Biochemist: The target is glutathione transferase from Trichoplax.

Target sequence: MPKYILHYLDIDARAELIRLILAYDDIHFKEILYSFEEWPTVKEKFPYETVPVLVMDGKEVAQSGAITRYLARVAGINGKTTTEKAMADMYVDTFIYDIVEKSYSFRLPALEPDEEKRKEKAQEFLKEKLIPFLDQLEELYKKNGGGPWFCGETFTYADLAYFRMVNNVHDLVMQVPTPHPHLQENYERTANIPRIAEYQKNKKQDRII

Starting minibinder: SKKELKAEERTMGAAIELLIKSKLGLLTPEEQERLDELIEEYAEIKGTDDIDEIIEELEEKAREFVKKHA

Predicted starting complex, target first:
């Protein structure tokens, strides 16, 4: 039996940081993916009738934030000190919730079907949120020693979350006019981790979310 | 009945998946035919022949599904 079973829909979305952590630490797991058609017929078997769910030792844990924090502890990438743990959690919550998930409302056709509104809101987000955020993040990174990781010398799941964020909002990041060389080096450093590179090479590239 | 509710939810789930794919420009002709069938099946379940109204309802259901699970 595999140590972990991950249940989700066949999409990137809330499982993607989970998958990156599992890949990073080479954690053996089984993945069970439901179609949108199948999900209503099985949902009552899961906590809160939602996914992702991680099964471990017969216990079911819901909530992607709880799952990623748990797996970061298992992998030893949740930070070394109490302060680093708080900082890593702060970065992950910012990258995943404030950038990725908050922007879904205008980036995903399922949430905003009007293409012209999506384009307008995306440009507003780029100018008013993403560019100032990345400018500030680059300066804070430099003041915090310039890397190699968000928590300094300690690699954490914050670096995986940043990698996830950049890949998710890639089209917007490509439009950012100001270079952020430390952030770019951080992204490339994470992308070149062998297990992360292998995961990215082999993952499905055509998921609808 | 429970069986009818599950059939409605399966039809809705299948339709919203293809509807999202359609909005991304990713449907094959076969998938478009299947989406048309699912929309008409859902309309029959809802007791209406107003296809535009059904598509609007499915778009709302897709939004709810994505907010909850994505």
């Amino acid at each position: 039996m595999p140590k972990y079973i991950l249940h989700y829909l066949d999409i990137d979305a809330r499982a993607e940081l989970i998958r990156l952590i599992l890949a990073y630490d080479d954690i053996h797991f089984k993945e069970i993916l439901y179609s949108f058609e199948e999900w209503p017929t099985v949902k009552e078997k899961f906590p809160y009738e939602t996914v992702p769910v991680l099964v471990m030792d017969g216990k079911e844990v819901a909530q992607s934030g709880a799952i990623t924090r748990y797996l970061a502890r298992v992998a030893g990438i949740n930070g070394k000190t109490t302060t680093e743990k708080a900082m890593a959690d702060m970065y992950v919550d910012t990258f995943i919730y404030d950038i990725v998930e908050k922007s879904y409302s205008f980036r995903l056709p399922a949430l905003e079907p009007d293409e012209e509104k999506r384009k307008e809101k995306a440009q507003e987000f780029l100018k008013e949120k993403l560019i100032p955020f990345l400018d500030q993040l680059e300066e804070l990174y430099k003041k915090n020693g310039g890397g190699p990781w968000f928590c300094g010398e300690t690699f954490t799941y914050a670096d995986l979350a940043y990698f996830r964020m950049v890949n998710n909002v890639h089209d917007l990041v490509m439009q950012v006019p100001t270079p952020h060389p430390h952030l770019q080096e951080n992204y490339e450093r994470t992308a070149n981790i062998p297990r992360i590179a292998e995961y990215q090479k082999n993952k499905k590239q055509d998921r609808i979310i | 009945s429970k069986k009818e509710l599950k059939a409605e939810e399966r039809t809705m789930g299948a339709a919203i998946e293809l509807l999202i794919k359609s909005k991304l420009g990713l449907l094959t002709p076969e998938e478009q035919e299947r989406l048309d069938e699912l929309i008409e099946e859902y309309a029959e379940i809802k007791g209406t022949d107003d296809i535009d109204e059904i598509i609007e309802e499915l778009e709302e259901k897709a939004r709810e599904f994505v907010k909850k699970h994505a």

All structures and outcomes here are computational estimates, not measurements.

What is K68D/A70I likely to do to binding?

Structural biologist: Likely diminish it greatly. In the parent, meaning the best design so far, binder Lys68 makes a backbone hydrogen bond to target Arg14, and Ala70 rests against target Ile209. The variant cannot be placed reliably on the target, so its contacts offer no explanation. Neither change is kept.

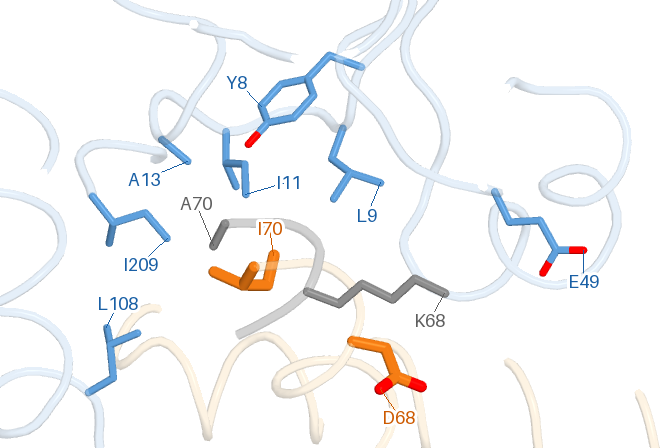
K68D/A70I, with old side chains in gray, new ones in orange, and target residues including Tyr8, Glu49 and Ile209 in blue. Here and below, any dashes link polar atoms that lie close in one sampled model; some don't hold up in repeat predictions, and the text doesn't count them.

Biochemist: Gain, loss or no difference from H69Y?

Structural biologist: A large predicted gain. Like histidine, binder Tyr69 lies against target Leu9, Trp39 and Thr50, hydrogen-bonds to Trp39 and makes a backbone hydrogen bond to Tyr8. It gives up a hydrogen bond to Thr50 but reaches Val51, suggesting that the longer side chain fills this site better. Nearby, binder Val66 and Ala70 leave target Ile209, and Ala70 meets Tyr104. This becomes the parent.

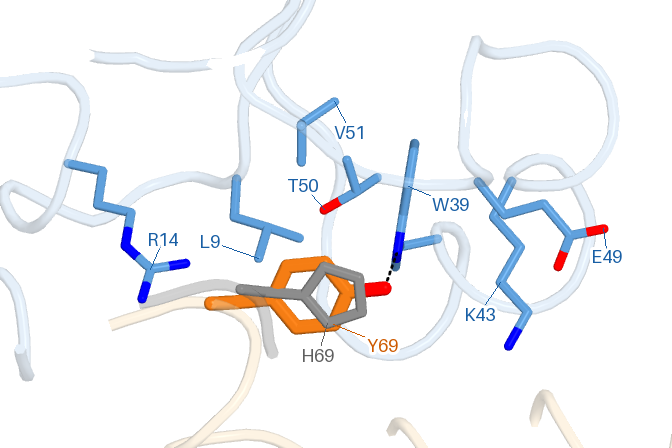
H69Y, with target residues including Leu9, Trp39, Thr50 and Val51.

Biochemist: Compared with the parent, does R10K improve binding?

Structural biologist: No, predicted binding declines. Either side chain, on the binder's first helix, lies against target Glu37 and Thr41, so the contacts don't explain the drop. Both are positive, though arginine's broad, flat tip may suit this surface better. Arg10 stays.

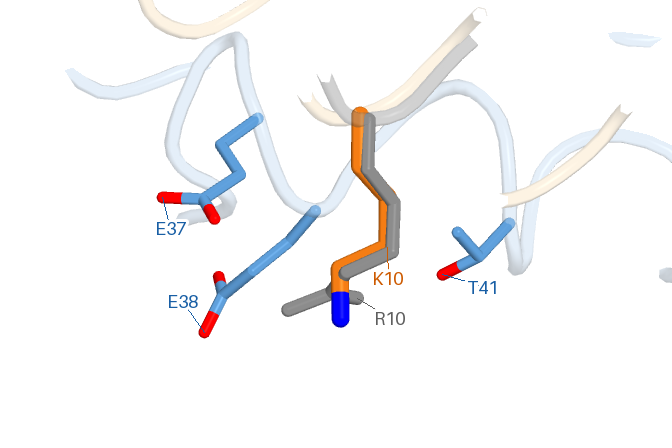
R10K, with target Glu37, Glu38 and Thr41.

Biochemist: Rank R10L/A70S against the parent: which binds more strongly?

Structural biologist: The parent, by a wide predicted margin. Its Arg10 contacts target Glu37 and Thr41, and its Ala70 contacts target Tyr104, while the variant has no dependable bound arrangement. Leucine removes a positive charge beside a glutamate, and serine makes a small nonpolar side chain polar. Either could be costly.

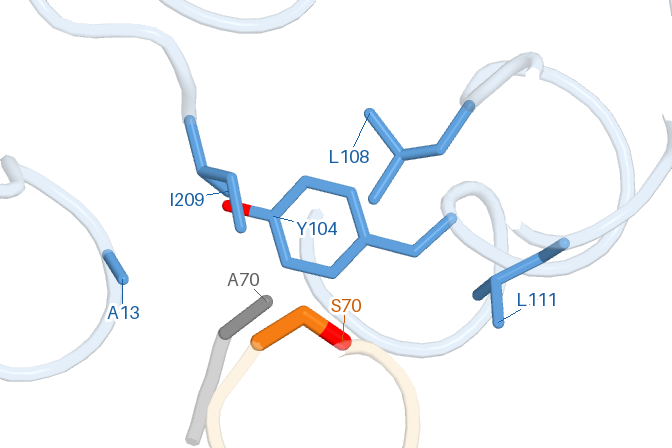
A70S, with target residues including Tyr104, Leu108 and Ile209.

Biochemist: Does the K6Q/R63A variant bind more tightly than the parent?

Structural biologist: Yes, it is predicted to bind more tightly. On the binder's first helix, Gln6 settles against target Thr41, which lysine only grazes. On its third, Ala63 just brushes target Ala110 and Leu111, whereas arginine leans on Leu111. Binder Ile16 also gains target Phe36, and Ala70 switches from Tyr104 to Ile209. Neither change can be credited alone, and both carry forward.

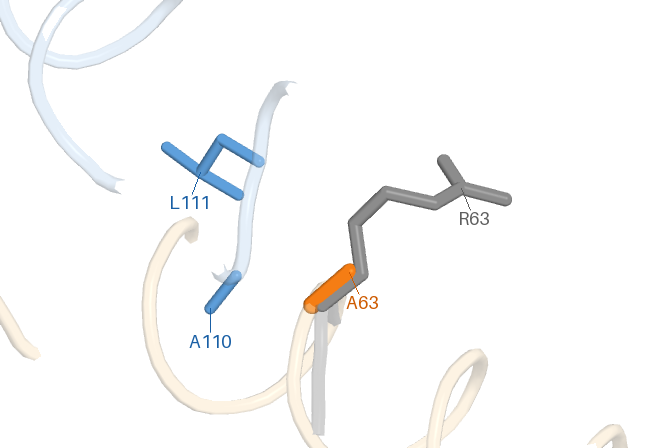
R63A, with target Ala110 and Leu111.

Biochemist: Which direction does binding move with E17V/L24S?

Structural biologist: Sharply downward, in the prediction. Both sit on the binder's first helix. Val17 keeps glutamate's contact with target Phe36, but where Leu24 covers target Pro109 and Ile208, serine hardly reaches Pro109. Binder Lys67 also loses target Leu111. Uncovering that hydrophobic patch is a plausible cause, though valine, a poor helix former, may contribute. The parent stands.

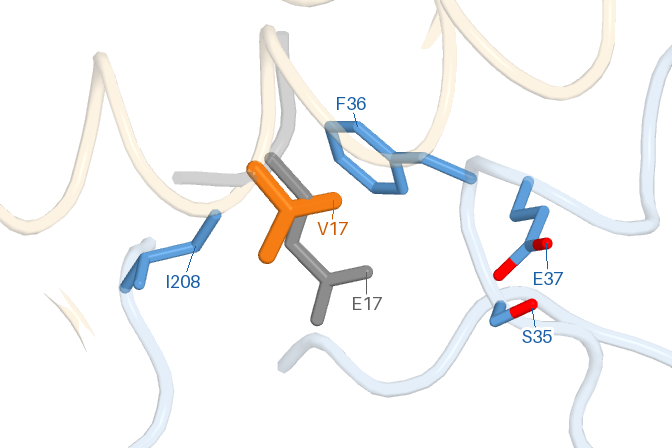
E17V, with target Ser35, Phe36, Glu37 and Ile208.

Biochemist: What is R10Y/Y69F likely to do to binding?

Structural biologist: Likely weaken it substantially. Binder Tyr10 still touches target Glu37, but lacks arginine's salt bridge to it and its contact with Thr41. Binder Phe69 stays against target Leu9, Trp39 and Val51, yet without the hydroxyl it loses the Trp39 hydrogen bond, along with the Thr50 contact. Other contacts shift too, but the missing polar interactions may be what matters. Both changes are dropped.

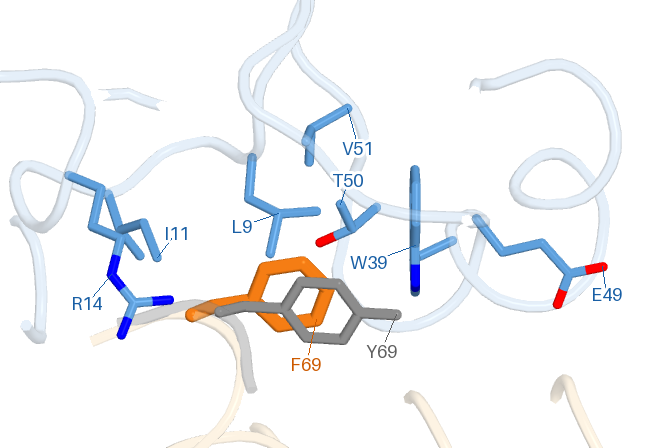
Y69F, with target residues including Leu9, Trp39, Thr50 and Val51.

Biochemist: Gain, loss or no difference from G13I/A14H?

Structural biologist: A large predicted loss. In the parent's first helix, Gly13 skims target Phe36 and Glu37, and Ala14 sits against Glu37. Bulkier side chains might crowd this close approach, but with no trustworthy placement for the variant, that is conjecture. The parent is retained.

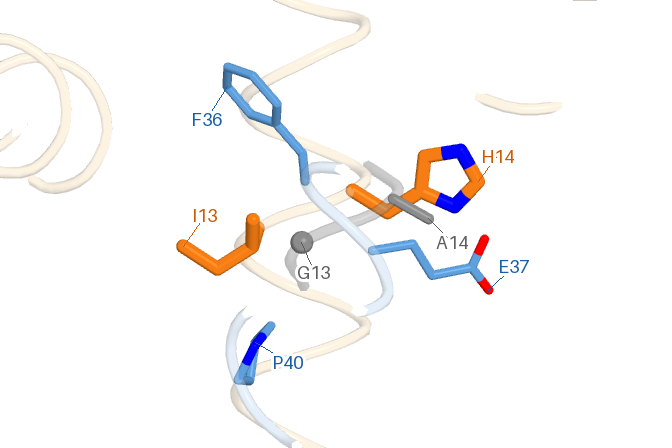
G13I/A14H, with target Phe36, Glu37 and Pro40.

Biochemist: Does Q6I/G13N improve on the parent's binding?

Structural biologist: Yes, predicted binding improves. Binder Ile6 keeps target Thr41 and adds Pro40, whose ring suits a nonpolar neighbor. Where glycine makes only glancing contact, binder Asn13 nestles against target Phe36 and Pro40 and hydrogen-bonds to the Phe36 backbone. Salt bridges also appear from binder Lys2 to target Glu44 and from binder Glu9 to target Lys43, although binder Phe65 loses target Trp39. Together the changes seem to seat the first helix better, and this is the new parent.

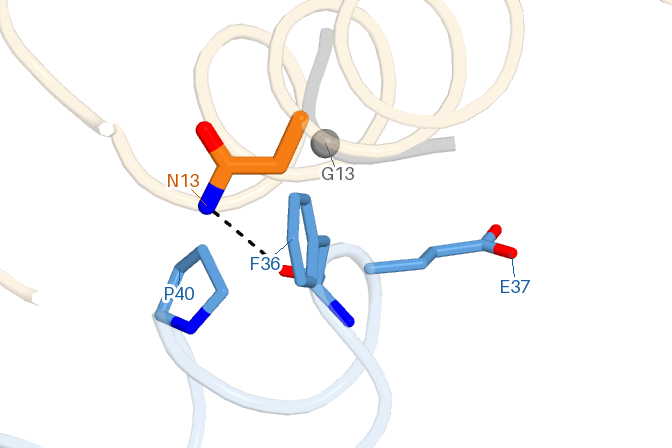
G13N, with target Phe36, Glu37 and Pro40.

Biochemist: Rank F65L against the parent: which binds more strongly?

Structural biologist: The parent is predicted to be far stronger. Phe65, on the binder's third helix, spans target Leu9 and Phe36, while leucine reaches only Phe36. Binder Ala70 picks up target Tyr104, apparently without compensating. Hydrophobic character alone seems insufficient without the ring's reach, and Phe65 stays.

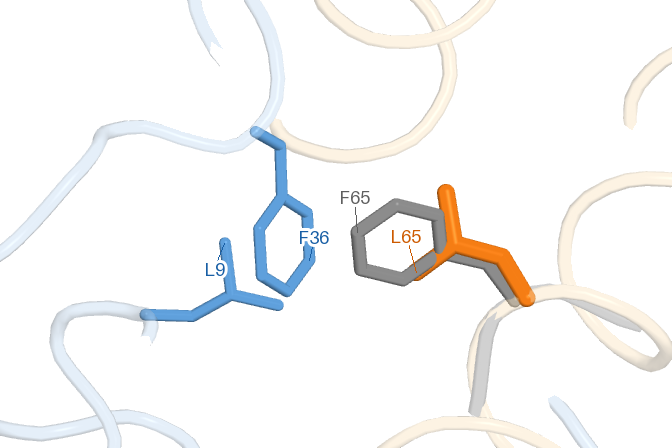
F65L, with target Leu9 and Phe36.

Biochemist: Does the F65W/K68Y variant bind more tightly than the parent?

Structural biologist: No, less tightly, as modelled. Binder Trp65 still spans target Leu9 and Phe36. Binder Tyr68 retains the backbone hydrogen bond to target Arg14 and gains Thr50, which binder Tyr69 loses. The larger ring at 65 may fit less well, or Tyr68 may disturb its neighbor. Neither is kept.

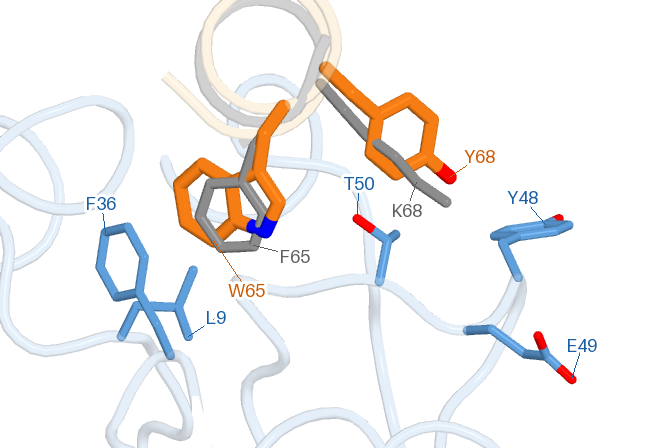
F65W/K68Y, with target residues including Leu9, Phe36 and Thr50.

Biochemist: Which direction does binding move with N13M/A70I?

Structural biologist: Steeply downward, by prediction. Binder Met13 still contacts target Phe36 and Pro40, but cannot supply asparagine's hydrogen bond, and binder Ile6 comes away from target Pro40 and Thr41. At the binder's tail, Ile70 trades target Ile209 for Ile11, Ala13 and Tyr104. A loosened first helix could explain the loss, but so could bulk at the tail. The parent remains.

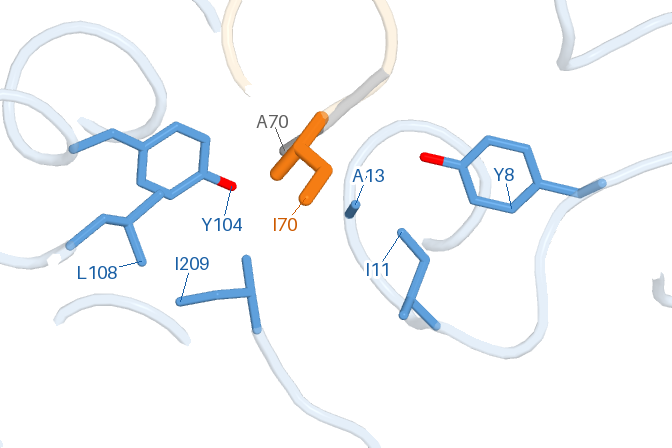
A70I, with target residues including Ile11, Ala13, Tyr104 and Ile209.

Biochemist: What is N13I/E17I likely to do to binding?

Structural biologist: Likely reduce it severely. The parent's Asn13 and Glu17 both meet target Phe36, and isoleucine's side chain cannot replace the asparagine's hydrogen bond. The variant's position on the target is too uncertain to confirm that explanation, and it is set aside.

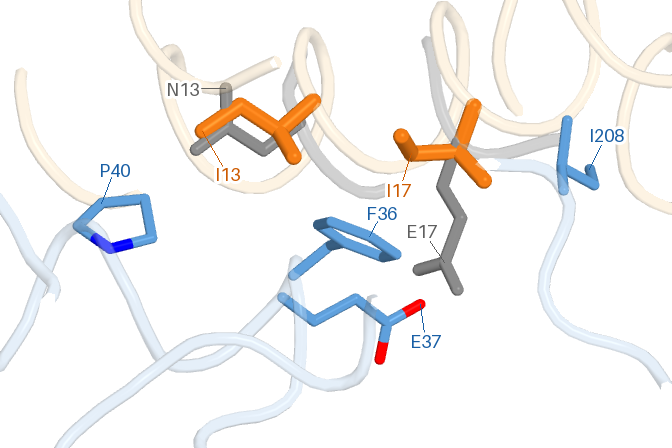
N13I/E17I, with target Phe36, Glu37, Pro40 and Ile208.

Biochemist: Gain, loss or no difference from E17I/E59M?

Structural biologist: A large computed loss. Binder Ile17 keeps target Phe36 and adds Ile208. Met59, on the binder's third helix, reaches target Pro113, whereas glutamate has no lasting partner. Binder Ile20 gains target Ala110, and Ile6 loses Pro40. These mostly added contacts don't explain the result, though removing the glutamates may upset the charge balance. The parent holds.

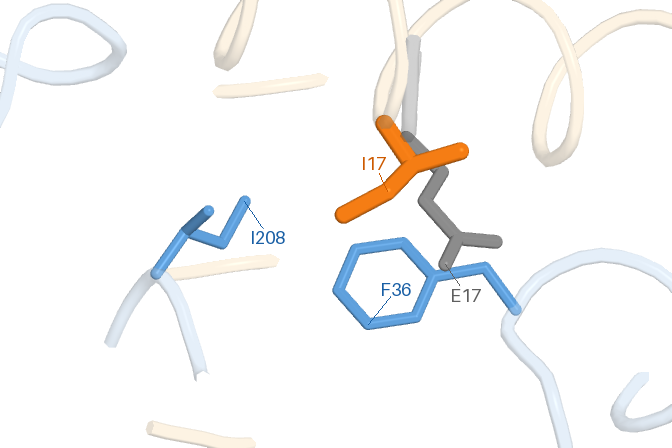
E17I, with target Phe36 and Ile208.

Biochemist: Compared with the parent, does E17L/K67Y improve binding?

Structural biologist: No, binding is expected to decline. Binder Leu17 stays on target Phe36, but Tyr67 gives up lysine's contact with target Leu111 and merely grazes Arg14. Binder Asn13 also loses target Pro40, while Ile20 gains Ala110. Either change could be responsible, and neither carries forward.

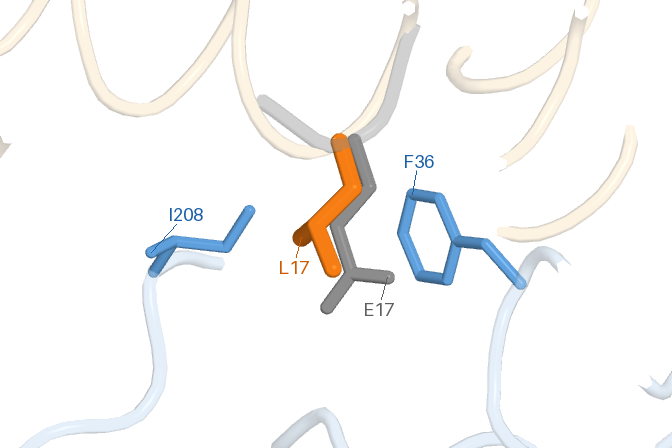
E17L, with target Phe36 and Ile208.

Biochemist: Rank K21R against the parent: which binds more strongly?

Structural biologist: Neither; they look about equivalent in the predictions. At this spot on the binder's first helix, both lie against target Ile208, probably through the hydrocarbon stretch they share. Lys21 stays.

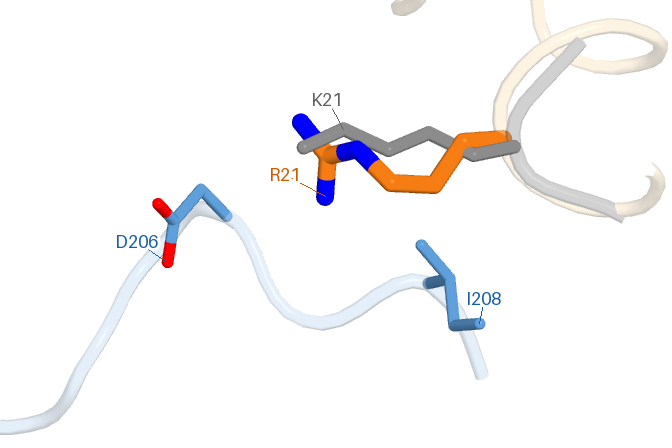
K21R, with target Asp206 and Ile208.

Biochemist: Which design is best overall?

Structural biologist: The one carrying K6I/G13N/R63A/H69Y relative to the start. Its predicted binding is far better, and its interface is modelled with confidence.

Final sequence: SKKELIAEERTMNAAIELLIKSKLGLLTPEEQERLDELIEEYAEIKGTDDIDEIIEELEEKAAEFVKKYA

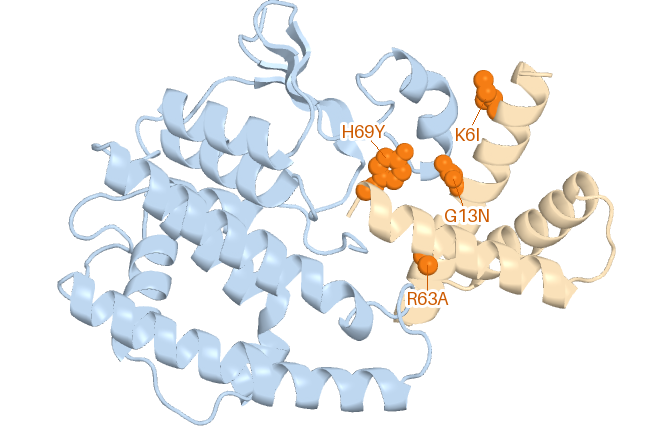
The whole final complex, with the target pale blue, the binder pale orange and the K6I/G13N/R63A/H69Y side chains as orange spheres.

Biochemist: So what does this target want from a binder?

Structural biologist: The predictions favor an interface carried by the binder's first and third helices. Single changes give the clearest evidence: tyrosine at 69 against target Leu9, Trp39, Thr50 and Val51, phenylalanine at 65 across target Leu9 and Phe36, and arginine at 10 beside target Glu37.

Paired changes suggest, less firmly, a nonpolar Ile6 over target Pro40 and Thr41, a compact Asn13 hydrogen-bonding to the target's Phe36 backbone, and a hydrophobic Leu24 on target Pro109 and Ile208. They also favor keeping binder Glu17, Lys67 and Lys68, and alanine at 14 and 70. Binder position 63 tolerates alanine, and 21 accepts lysine or arginine.

The predictions argue against shrinking the ring at 65 or replacing Arg10, even with lysine. They also caution against swapping polar residues for hydrophobic ones at 13 and 17: every such variant fares worse, though each carries a second change.